# Mutational analysis of an antibody Fv against an HTH cro/C1-type domain-containing protein

The target is an HTH cro/C1-type domain-containing protein.

Target sequence: MKTKHYLQRYIAQKVKYLRKKQNMSQEELSERADLGLKYINQLENQNVNLTIHSLEKVISALELTPEEFFNFDSLEASSDPTDSLSLKRVNMKIKQLPVGKREKILTIFEDLLDSL

Starting Fv, numbered sequentially along each chain: VH: DVQLQESGPSLVKPSQTLSLTCSVTGDYIIYGFDSWIRKFPGNRLEYMGYVNYLGIRRYNPSLKSRISITRDTSKNQYYLDLNSVTTEDTATYYCANYPEGYWGQGTLVTVSA VL: DIVLTQSPATLSVTPGNSVSLSCRASQSVGNNLHWYQQKSHESPRLLIKYADELMSGIPSRFRGRGRGTRFRLSINSVETEDFGMYFCQQRRRGRNTFGGGTKLEIK

Here is the predicted structure of the unmutated complex.
Amino acid sequence: MKTKHYLQRYIAQKVKYLRKKQNMSQEELSERADLGLKYINQLENQNVNLTIHSLEKVISALELTPEEFFNFDSLEASSDPTDSLSLKRVNMKIKQLPVGKREKILTIFEDLLDSL
Amino acid sequence: DVQLQESGPSLVKPSQTLSLTCSVTGDYIIYGFDSWIRKFPGNRLEYMGYVNYLGIRRYNPSLKSRISITRDTSKNQYYLDLNSVTTEDTATYYCANYPEGYWGQGTLVTVSA
Amino acid sequence: DIVLTQSPATLSVTPGNSVSLSCRASQSVGNNLHWYQQKSHESPRLLIKYADELMSGIPSRFRGRGRGTRFRLSINSVETEDFGMYFCQQRRRGRNTFGGGTKLEIK
């Protein structure tokens, strides 16, 4: 019953994140992509057989290139803290900190990177 | 490397159509947003619109009824048509591509009788 | 439309000193804020995309920071080649707008 479709789940989460960041409804994004009115709802719920062609339409409607979609905000969009890259894991740990500690850590990291 | 170059008339009469060409050379980026931007006297920049990698066109609402942006991929060119120009359309016109951030040199277009 | 307000309008600096340029958005743009440099008689050049991503070939003395409505471009140890106009741009939902610019000039 339950199959792990990592890419489909990743795309669904990424589309939802980017759409909300742009203050766009699911219906509005569907219309901008020239897709059926419920398409984005079905995509975000992983209830659509997503094609590369349809994905390109959605990415274009978000005002992104494909490169930007797969790389842009990937560190901020990840919902799986066990994912493989050390940068993603560090970013997730930083986001879990209280606001005051988060700001202190970011300042320390920026100072360190500047000294290299 | 990508290079963009604007071409077209430097003088256009009011009520006519301003037509410009952007010629692209080098390793053209096929997944981009081919844009037109203009700079008015006084250094104000205005984004005019784009045609993107799927051929989708989006325009600044203030220009929507007057503007057309098209492209010809066989020539590596894209175009601006701005209808019914007035002296307020006098500006330096740039073609640009984002997100990579390539810009042409710009071409000054003066609208006067 | 989202209005971008840049300040100061003009910034005079002696080479070697550091500066910070401000861009404020009338509404949140998240990180969808980009910085351009335009020198006299040249076309604009993209310096920083998405608030803090330095473009290839841009010196590390340039740094972008900010999110939401408040953004800054910092230049550590200004060099003579850095003088010119600096513009911010937002591209939220394809509704691109530019700030009015900051002129960086020699003191």
């Amino acid at each position: 019953m339950k199959t792990k479709h990592y890419l489909q789940r990743y795309i669904a989460q990424k589309v939802k994140y980017l759409r909300k960041k742009q203050n766009m409804s699911q219906e509005e994004l569907s219309e901008r992509a020239d897709l059926g009115l419920k398409y984005i709802n079905q995509l975000e719920n992983q209830n659509v057989n997503l094609t590369i062609h349809s994905l390109e339409k959605v990415i274009s409607a978000l005002e992104l290139t494909p490169e930007e979609f797969f790389n842009f905000d990937s560190l901020e969009a990840s919902s799986d803290p066990t994912d493989s890259l050390s940068l993603k894991r560090v970013n997730m740990k930083i986001k879990q900190l209280p606001v005051g500690k988060r700001e202190k850590i970011l300042t320390i990291f920026e100072d360190l990177l500047d000294s290299l | 490397d990508v290079q963009l170059q604007e071409s077209g008339p430097s003088l256009v009469k009011p009520s006519q159509t301003l037509s410009l060409t952007c010629s692209v050379t080098g390793d053209y980026i096929i997944y981009g947003f081919d844009s037109w931007i203009r700079k008015f006297p006084g250094n104000r920049l205005e984004y005019m619109g784009y045609v993107n990698y799927l051929g989708i066109r989006r325009y600044n609402p203030s220009l929507k009824s007057r503007i057309s942006i098209t492209r010809d991929t066989s020539k590596n060119q894209y175009y601006l048509d701005l209808n019914s120009v007035t002296t307020e359309d006098t500006a330096t016109y740039y073609c640009a591509n984002y997100p990579e951030g390539y810009w042409g040199q710009g071409t000054l277009v003066t609208v006067s009788a | 439309d989202i209005v971008l307000t840049q300040s100061p309008a003009t910034l005079s600096v002696t080479p070697g000193n550091s500066v910070s340029l401000s861009c404020r958005a009338s509404q949140s743009v998240g990180n969808n804020l980009h910085w351009y440099q335009q020198k006299s008689h040249e076309s604009p050049r993209l310096l920083i995309k998405y608030a803090d991503e330095l473009m290839s070939g841009i010196p590390s003395r340039f740094r972008g920071r900010g999110r939401g409505t408040r953004f800054r471009l910092s230049i550590n140890s200004v060099e003579t080649e850095d003088f010119g106009m600096y513009f911010c741009q937002q591209r939220r939902r394809g509704r691109n707008t530019f700030g009015g610019g900051t002129k960086l000039e020699i003191k």

All structures and binding outcomes are computed rather than measured, with each effect judged from the interface of a predicted complex.

## Candidate 1

Heavy Gly32→Thr/Tyr53→Met/Leu54→Arg alters CDR-H1 and CDR-H2 of the starting design, which serves as the first reference. That design cannot be placed reliably on the target, so its contacts are unknown. The mutations are expected to reduce affinity and are dropped. The candidate's placement is also uncertain, leaving no structural explanation.

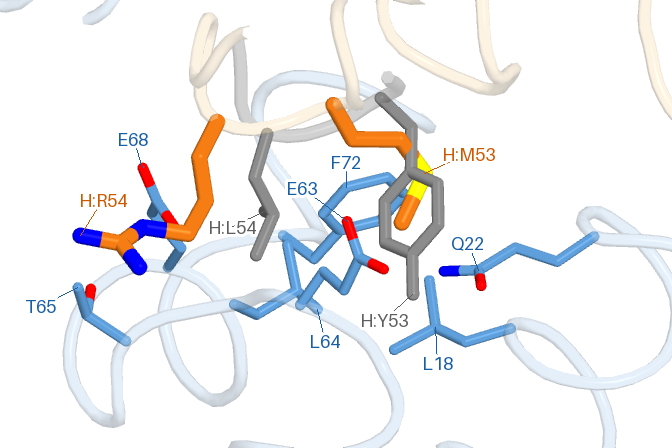
Heavy Tyr53→Met/Leu54→Arg near target Glu63, Leu64 and Thr65, with the reference laid onto the new pose (old side chains gray, new ones orange, target residues blue). Only one of the repeated predictions is pictured each time, with dashes for its possible hydrogen bonds; the discussion ignores those that don't recur across predictions.

## Candidate 2

Heavy Tyr31→Thr/Phe33→Pro/Arg58→Tyr removes two aromatic rings from CDR-H1 and adds one to CDR-H2, at positions with no assignable contacts. The result is a predicted loss, and the reference stands. No dependable binding mode emerges to show which mutation is responsible.

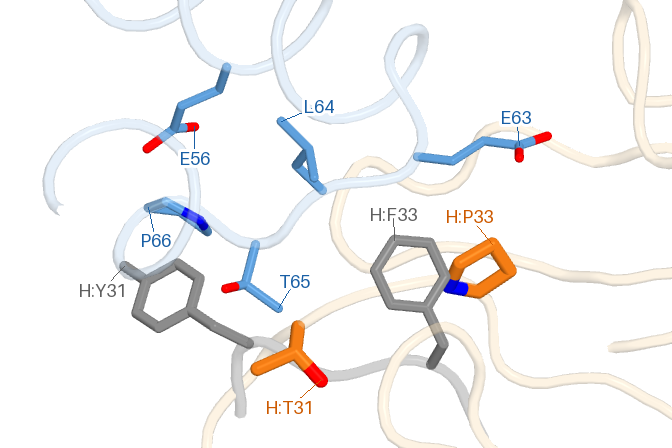
Heavy Tyr31→Thr/Phe33→Pro with target Glu56, Glu63, Thr65 and Pro66.

## Candidate 3

Heavy Phe33→Lys is combined with light Asn31→His/Tyr50→Leu, in CDR-L1 and CDR-L2; the partners of all three original residues are unknown. This candidate is expected to be a weaker binder and is set aside. Its orientation is too uncertain to suggest why.

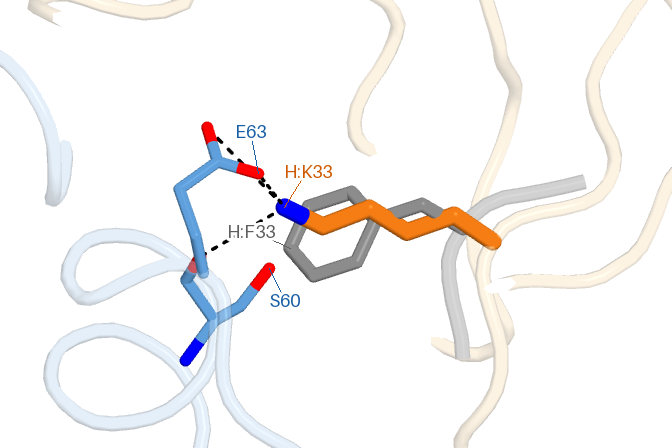
Heavy Phe33→Lys near target Ser60 and Glu63, with the reference laid onto the new pose.

## Candidate 4

Heavy Pro99→Ser replaces a conformationally restricted CDR-H3 residue whose contacts are undefined. The mutation is predicted to destabilize the complex, so proline stays. Serine generally allows more backbone freedom, but the placement remains too unreliable to link this to the loss.

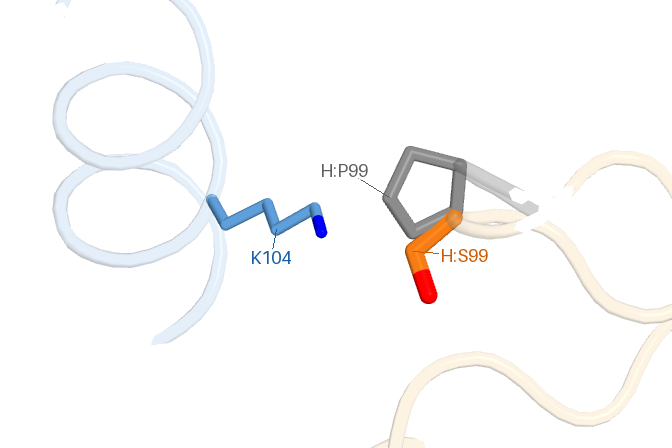
Heavy Pro99→Ser near target Lys104, with the reference laid onto the new pose.

## Candidate 5

Heavy Tyr31→Ser exchanges a bulky CDR-H1 ring, with no established partner, for a small polar side chain. The candidate is predicted to bind more tightly and becomes the reference. The Fv now adopts a defined position, with heavy Ser31 grazing target Thr65. So slight a contact suggests that the benefit comes from removing an obstructive ring.

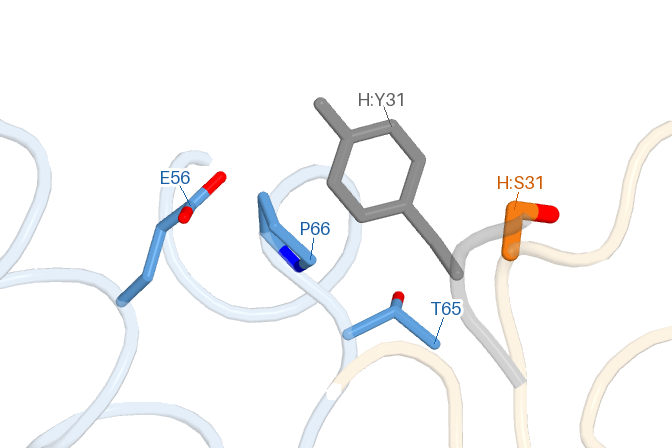
Heavy Tyr31→Ser with target Glu56, Thr65 and Pro66.

## Candidate 6

Light Arg95→Asn removes a positive charge from a CDR-L3 position that has no consistent contact with the target. Predicted affinity is essentially unchanged, and the mutation is not kept. Asparagine also finds no partner, as expected of a position outside the interface.

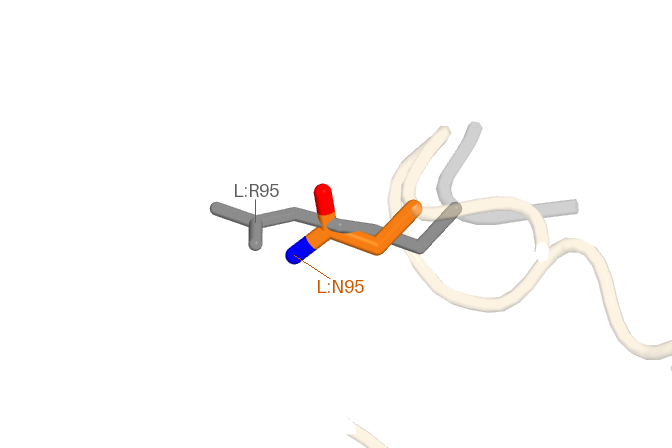
Light Arg95→Asn, with no target residue close enough to draw.

## Candidate 7

Light Arg93→Gly/Asn96→Lys moves a positive charge along CDR-L3. Light Arg93 hydrogen-bonds to the backbone of target Gln22 and Asn23, rests against Met24, forms a salt bridge with Glu28 and bonds through its own backbone to Arg32. Light Asn96 has no regular partner.

The candidate is predicted to bind about as well as the reference, which is retained. Light Gly93 keeps only the bond to target Arg32. Salt bridges form from light Lys96 to target Glu63 and from light Glu53 to target Lys21. Meanwhile, heavy Arg58 loses its salt bridge to target Glu63, and heavy Phe33 leaves target Thr65. These gains and losses plausibly cancel.

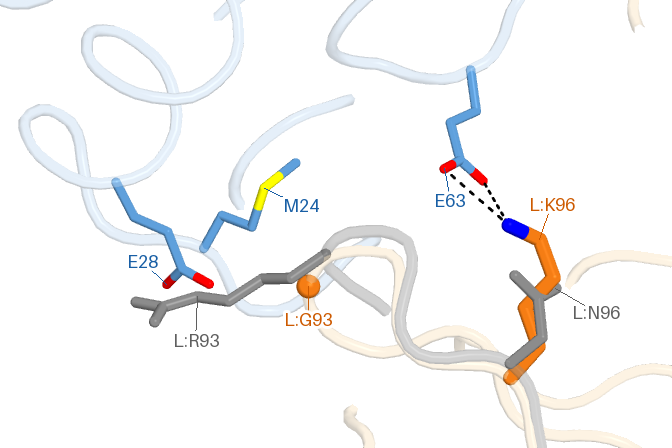
Light Arg93→Gly/Asn96→Lys near target Met24, Glu28 and Glu63, with the reference laid onto the new pose.

## Candidate 8

Heavy Pro99→Asn accompanies light Arg92→Asn/Arg93→Gly. Heavy Pro99 lies against target Thr65 and Glu68, light Arg92 bonds to the backbone of target Gln22, and light Arg93 makes the contacts just described.

Together the mutations are expected to enhance affinity, and all three are carried forward. The Fv shifts, and heavy Asn99 hydrogen-bonds to target Glu68 and the Glu63 backbone. Light Asn92 bonds to target Arg32, while light Gly93 only brushes Arg32 and Glu63. Heavy Tyr98 gains packing and a hydrogen bond with target Glu63, and heavy Phe33 moves from target Thr65 to Ser60, which heavy Tyr53 releases. The new polar network around CDR-H3 may explain the gain, although no single mutation can be credited.

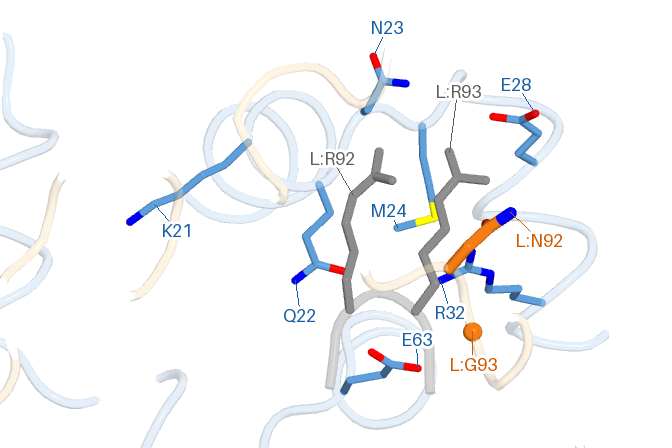
Light Arg92→Asn/Arg93→Gly with target Gln22, Asn23, Glu28, Arg32 and Glu63.

## Candidate 9

The mutations are heavy Ser31→Thr/Tyr53→Asp/Leu54→Tyr. Heavy Ser31 grazes target Thr65, heavy Tyr53 bonds to the target Leu64 backbone and covers Thr65 and Pro66, and heavy Leu54 contacts target Glu56.

A large predicted loss follows, and the candidate is discarded. The Fv no longer has a reliable placement. Replacing the ring at heavy position 53 with a short carboxylate near an acidic surface is a plausible cause, though the other mutations may contribute.

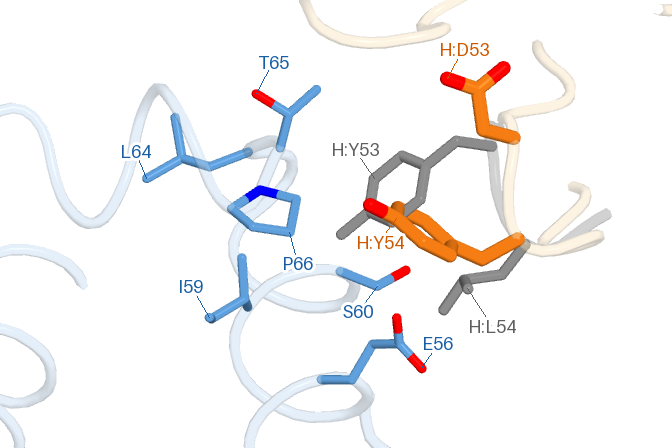
Heavy Tyr53→Asp/Leu54→Tyr near target Glu56, Leu64, Thr65 and Pro66, with the candidate laid onto the reference pose.

## Candidate 10

Heavy Tyr28→Ser/Asn52→Asp is paired with light Asn31→Glu. Heavy Tyr28 has no persistent contact, heavy Asn52 hydrogen-bonds to target Ser60, and light Asn31 just reaches target Lys21.

This set is predicted to stabilize the complex and gives the new reference. Heavy Asp52 keeps the bond, heavy Ser28 remains unengaged, and light Glu31 still only skims target Lys21. Light Asn92 trades its bond to target Arg32 for packing against Asn23, while the light Gly93 backbone bonds to Arg32. Heavy Arg58 approaches that same arginine despite their like charges, and heavy Phe33 leaves target Ser60. A stronger acceptor for target Ser60 or a negative charge near Lys21 could help, but the contacts do not settle the cause.

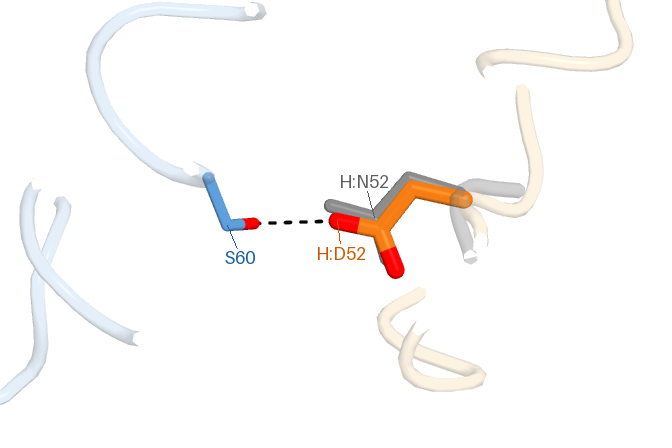
Heavy Asn52→Asp beside target Ser60, with the reference laid onto the new pose.

## Candidate 11

Heavy Ile30→Ala/Asp34→Trp/Tyr98→Met changes two CDR-H1 residues without regular target contacts and the tyrosine that lies against and hydrogen-bonds to target Glu63. The candidate is predicted to bind more weakly and is not adopted. None of the new side chains engages the target consistently. Methionine lacks both ring and hydroxyl, so the lost hold on Glu63 is the likeliest reason.

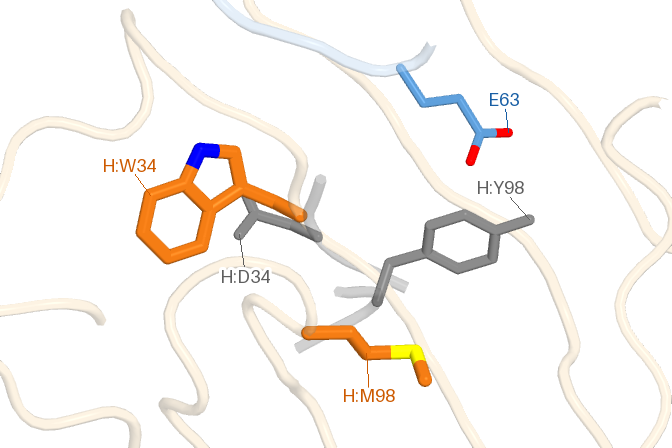
Heavy Asp34→Trp/Tyr98→Met with target Glu63.

## Candidate 12

In heavy Ser28→Thr/Arg58→Gln, the serine has no lasting contact, whereas the arginine lies against target Arg32 and bonds to its backbone despite their shared charge. The pair is expected to reduce affinity, leaving the reference in place. Heavy Thr28 stays unengaged, and heavy Gln58 scarcely reaches target Arg32. Arginine's reach and hydrogen bonding may therefore outweigh the repulsion.

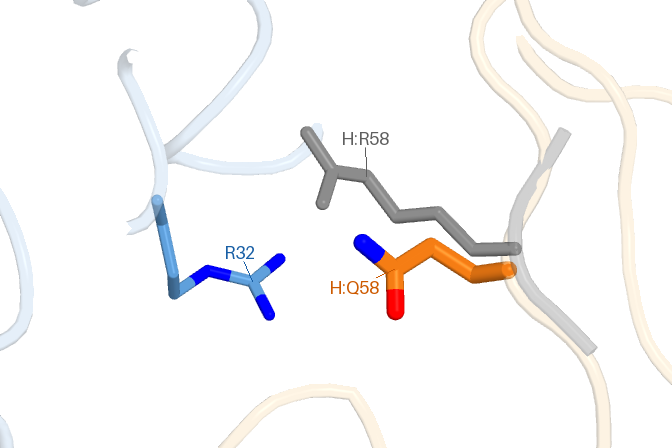
Heavy Arg58→Gln beside target Arg32, with the reference laid onto the new pose.

## Candidate 13

Heavy Asp34→Trp/Arg57→Thr replaces two charged residues, neither in sustained contact with the target. The outcome is a predicted gain, and both mutations enter the reference. Neither new residue engages the target, and the light Gly93 backbone loses its bond to target Arg32, so the contacts do not explain the result. An indirect effect on loop shape is possible. The presence of heavy Trp34 here also suggests that it was not the main liability in candidate 11.

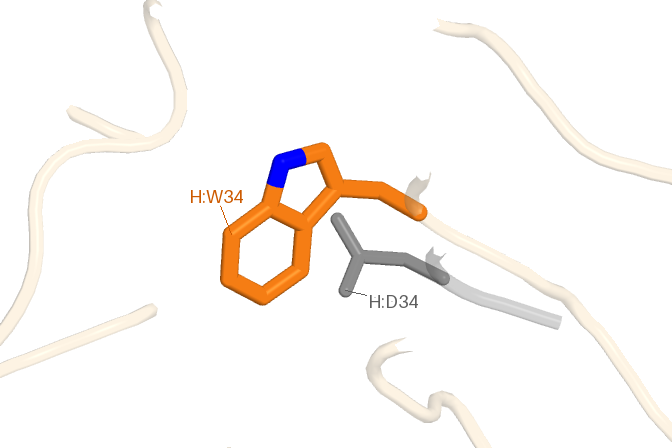
Heavy Asp34→Trp, with no target residue close enough to draw.

## Candidate 14

Heavy Phe33→Val is combined with light Gly30→Ile. In the current reference, the phenylalanine spans target Ser60, Glu63, Leu64 and Thr65, while the glycine brushes target Lys21 and Asn23.

The candidate is expected to be a weaker binder and is dropped. Heavy Val33 reaches only target Leu64, and light Ile30 meets target Asn23. Heavy Tyr50 loses its bond to target Glu63, while heavy Tyr53 switches from the backbone of target Leu64 to that of Glu56 and contacts Ile59. Valine is probably too small to fill the space left by the ring.

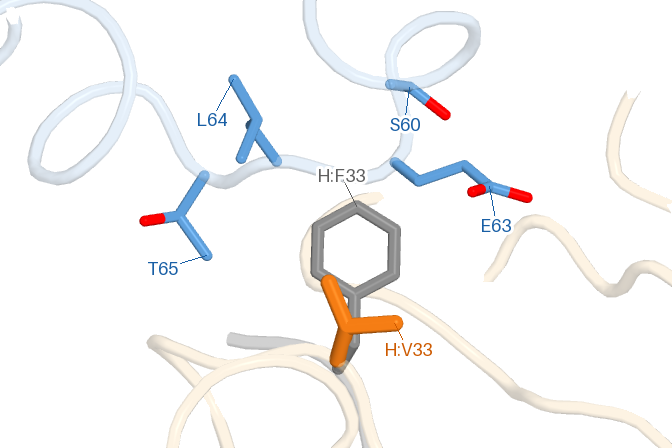
Heavy Phe33→Val with target Ser60, Glu63, Leu64 and Thr65.

## Candidate 15

Heavy Tyr53→Phe/Leu54→Phe/Tyr98→Pro alters three interface residues. Heavy Tyr53 bonds to the backbone of target Ser60 and Leu64 and lies over Ser60, Thr65 and Pro66. Heavy Leu54 contacts target Glu56, and heavy Tyr98 holds target Glu63.

The mutations are predicted to destabilize the complex severely and are rejected. In a shifted pose, heavy Phe53 retains only target Pro66 and heavy Pro98 disengages. Heavy Asn99 loses its hydrogen bonds, and light Glu31 loses the salt bridge it makes with target Lys21 in the reference. Heavy Phe54 spreads over target Glu56, Ile59, Ser60 and Pro66, and heavy Arg58 reaches target Ser60 and Ala61, but these contacts apparently cannot replace the polar network.

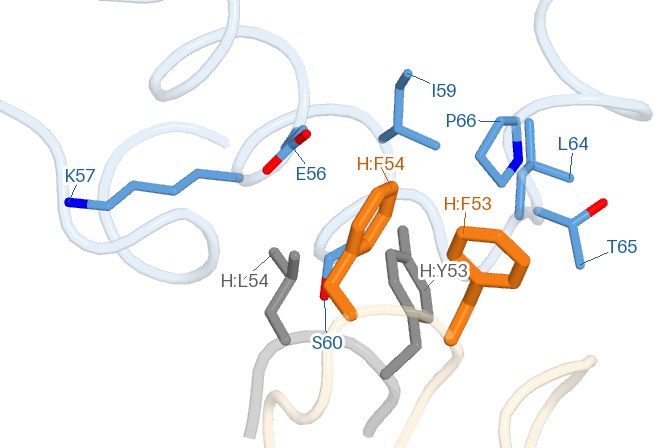
Heavy Tyr53→Phe/Leu54→Phe with target Glu56, Ile59, Ser60, Leu64 and Pro66.

## Candidate 16

Heavy Leu54→Trp/Tyr98→Lys is joined by light Gly93→Asn. The leucine contacts target Glu56, while the tyrosine and the glycine backbone both bond to target Glu63.

This candidate is predicted to bind far more weakly, and the reference stands. Heavy Trp54 still meets target Glu56, and heavy Lys98 lies against target Glu63 and forms a salt bridge. Light Asn93 loses the backbone bond and only skims target Asn23, Met24, Glu28 and Arg32. Glycine's flexibility or tyrosine's shape may matter more than charge pairing, but the contacts only partly explain so large a loss.

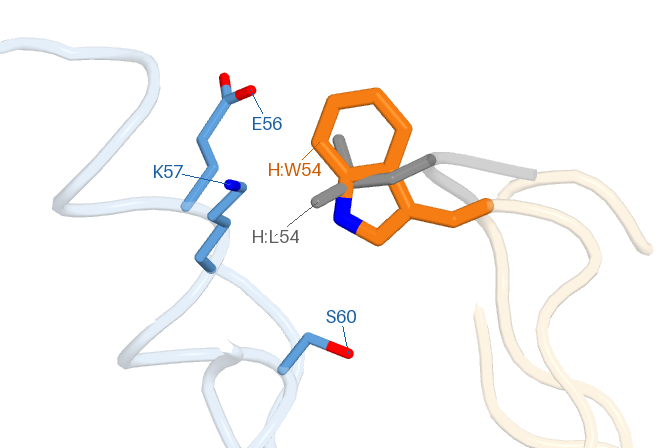
Heavy Leu54→Trp with target Glu56, Lys57 and Ser60.

## Final design and target preferences

Candidate 13 is the best design overall and is expected to be a much stronger binder than the start, although its modelled interface is only moderately certain. It carries heavy Tyr28→Ser/Tyr31→Ser/Asp34→Trp/Asn52→Asp/Arg57→Thr/Pro99→Asn and light Asn31→Glu/Arg92→Asn/Arg93→Gly.

Final Fv: VH: DVQLQESGPSLVKPSQTLSLTCSVTGDSIISGFWSWIRKFPGNRLEYMGYVDYLGITRYNPSLKSRISITRDTSKNQYYLDLNSVTTEDTATYYCANYNEGYWGQGTLVTVSA VL: DIVLTQSPATLSVTPGNSVSLSCRASQSVGENLHWYQQKSHESPRLLIKYADELMSGIPSRFRGRGRGTRFRLSINSVETEDFGMYFCQQRNGGRNTFGGGTKLEIK

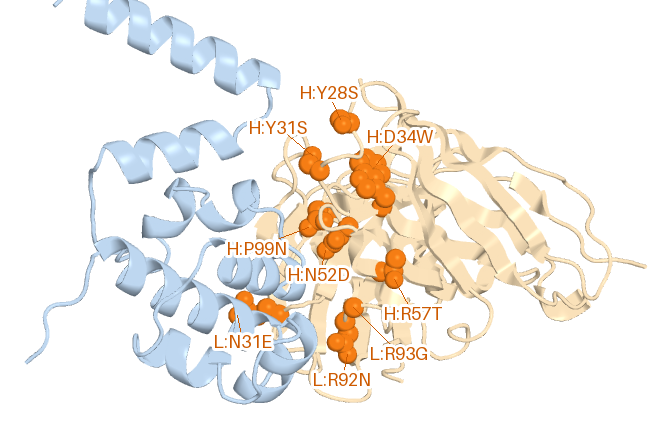
The final complex, with the target pale blue, the binder pale orange and side chains that differ from the start as orange spheres.

The predictions favor aromatic and hydrogen-bonding side chains around target Ser60 to Glu68. Heavy Phe33 supplies broad packing, heavy Tyr53 bonds to the target backbone, and heavy Asp52 bonds to target Ser60. Target Glu63 is the hub, held by heavy Tyr50, Tyr98 and Asn99 and the light Gly93 backbone. A small residue suits heavy position 31, where serine gives the only gain traced to a single mutation.

At the edges, the models favor acidic light Glu31 and Glu53 opposite target Lys21, heavy Leu54 against target Glu56, and heavy Arg58 and light Asn92 as hydrogen-bond partners for target Arg32. They disfavor shrinking heavy Phe33, shortening heavy Arg58, or replacing heavy Tyr53 or Tyr98, and every candidate with an aromatic residue at heavy position 54 shows a large predicted loss. These cautions come from combined mutations and remain inferences, but they suggest that extra packing or a new salt bridge is a poor trade for the central hydrogen bonds.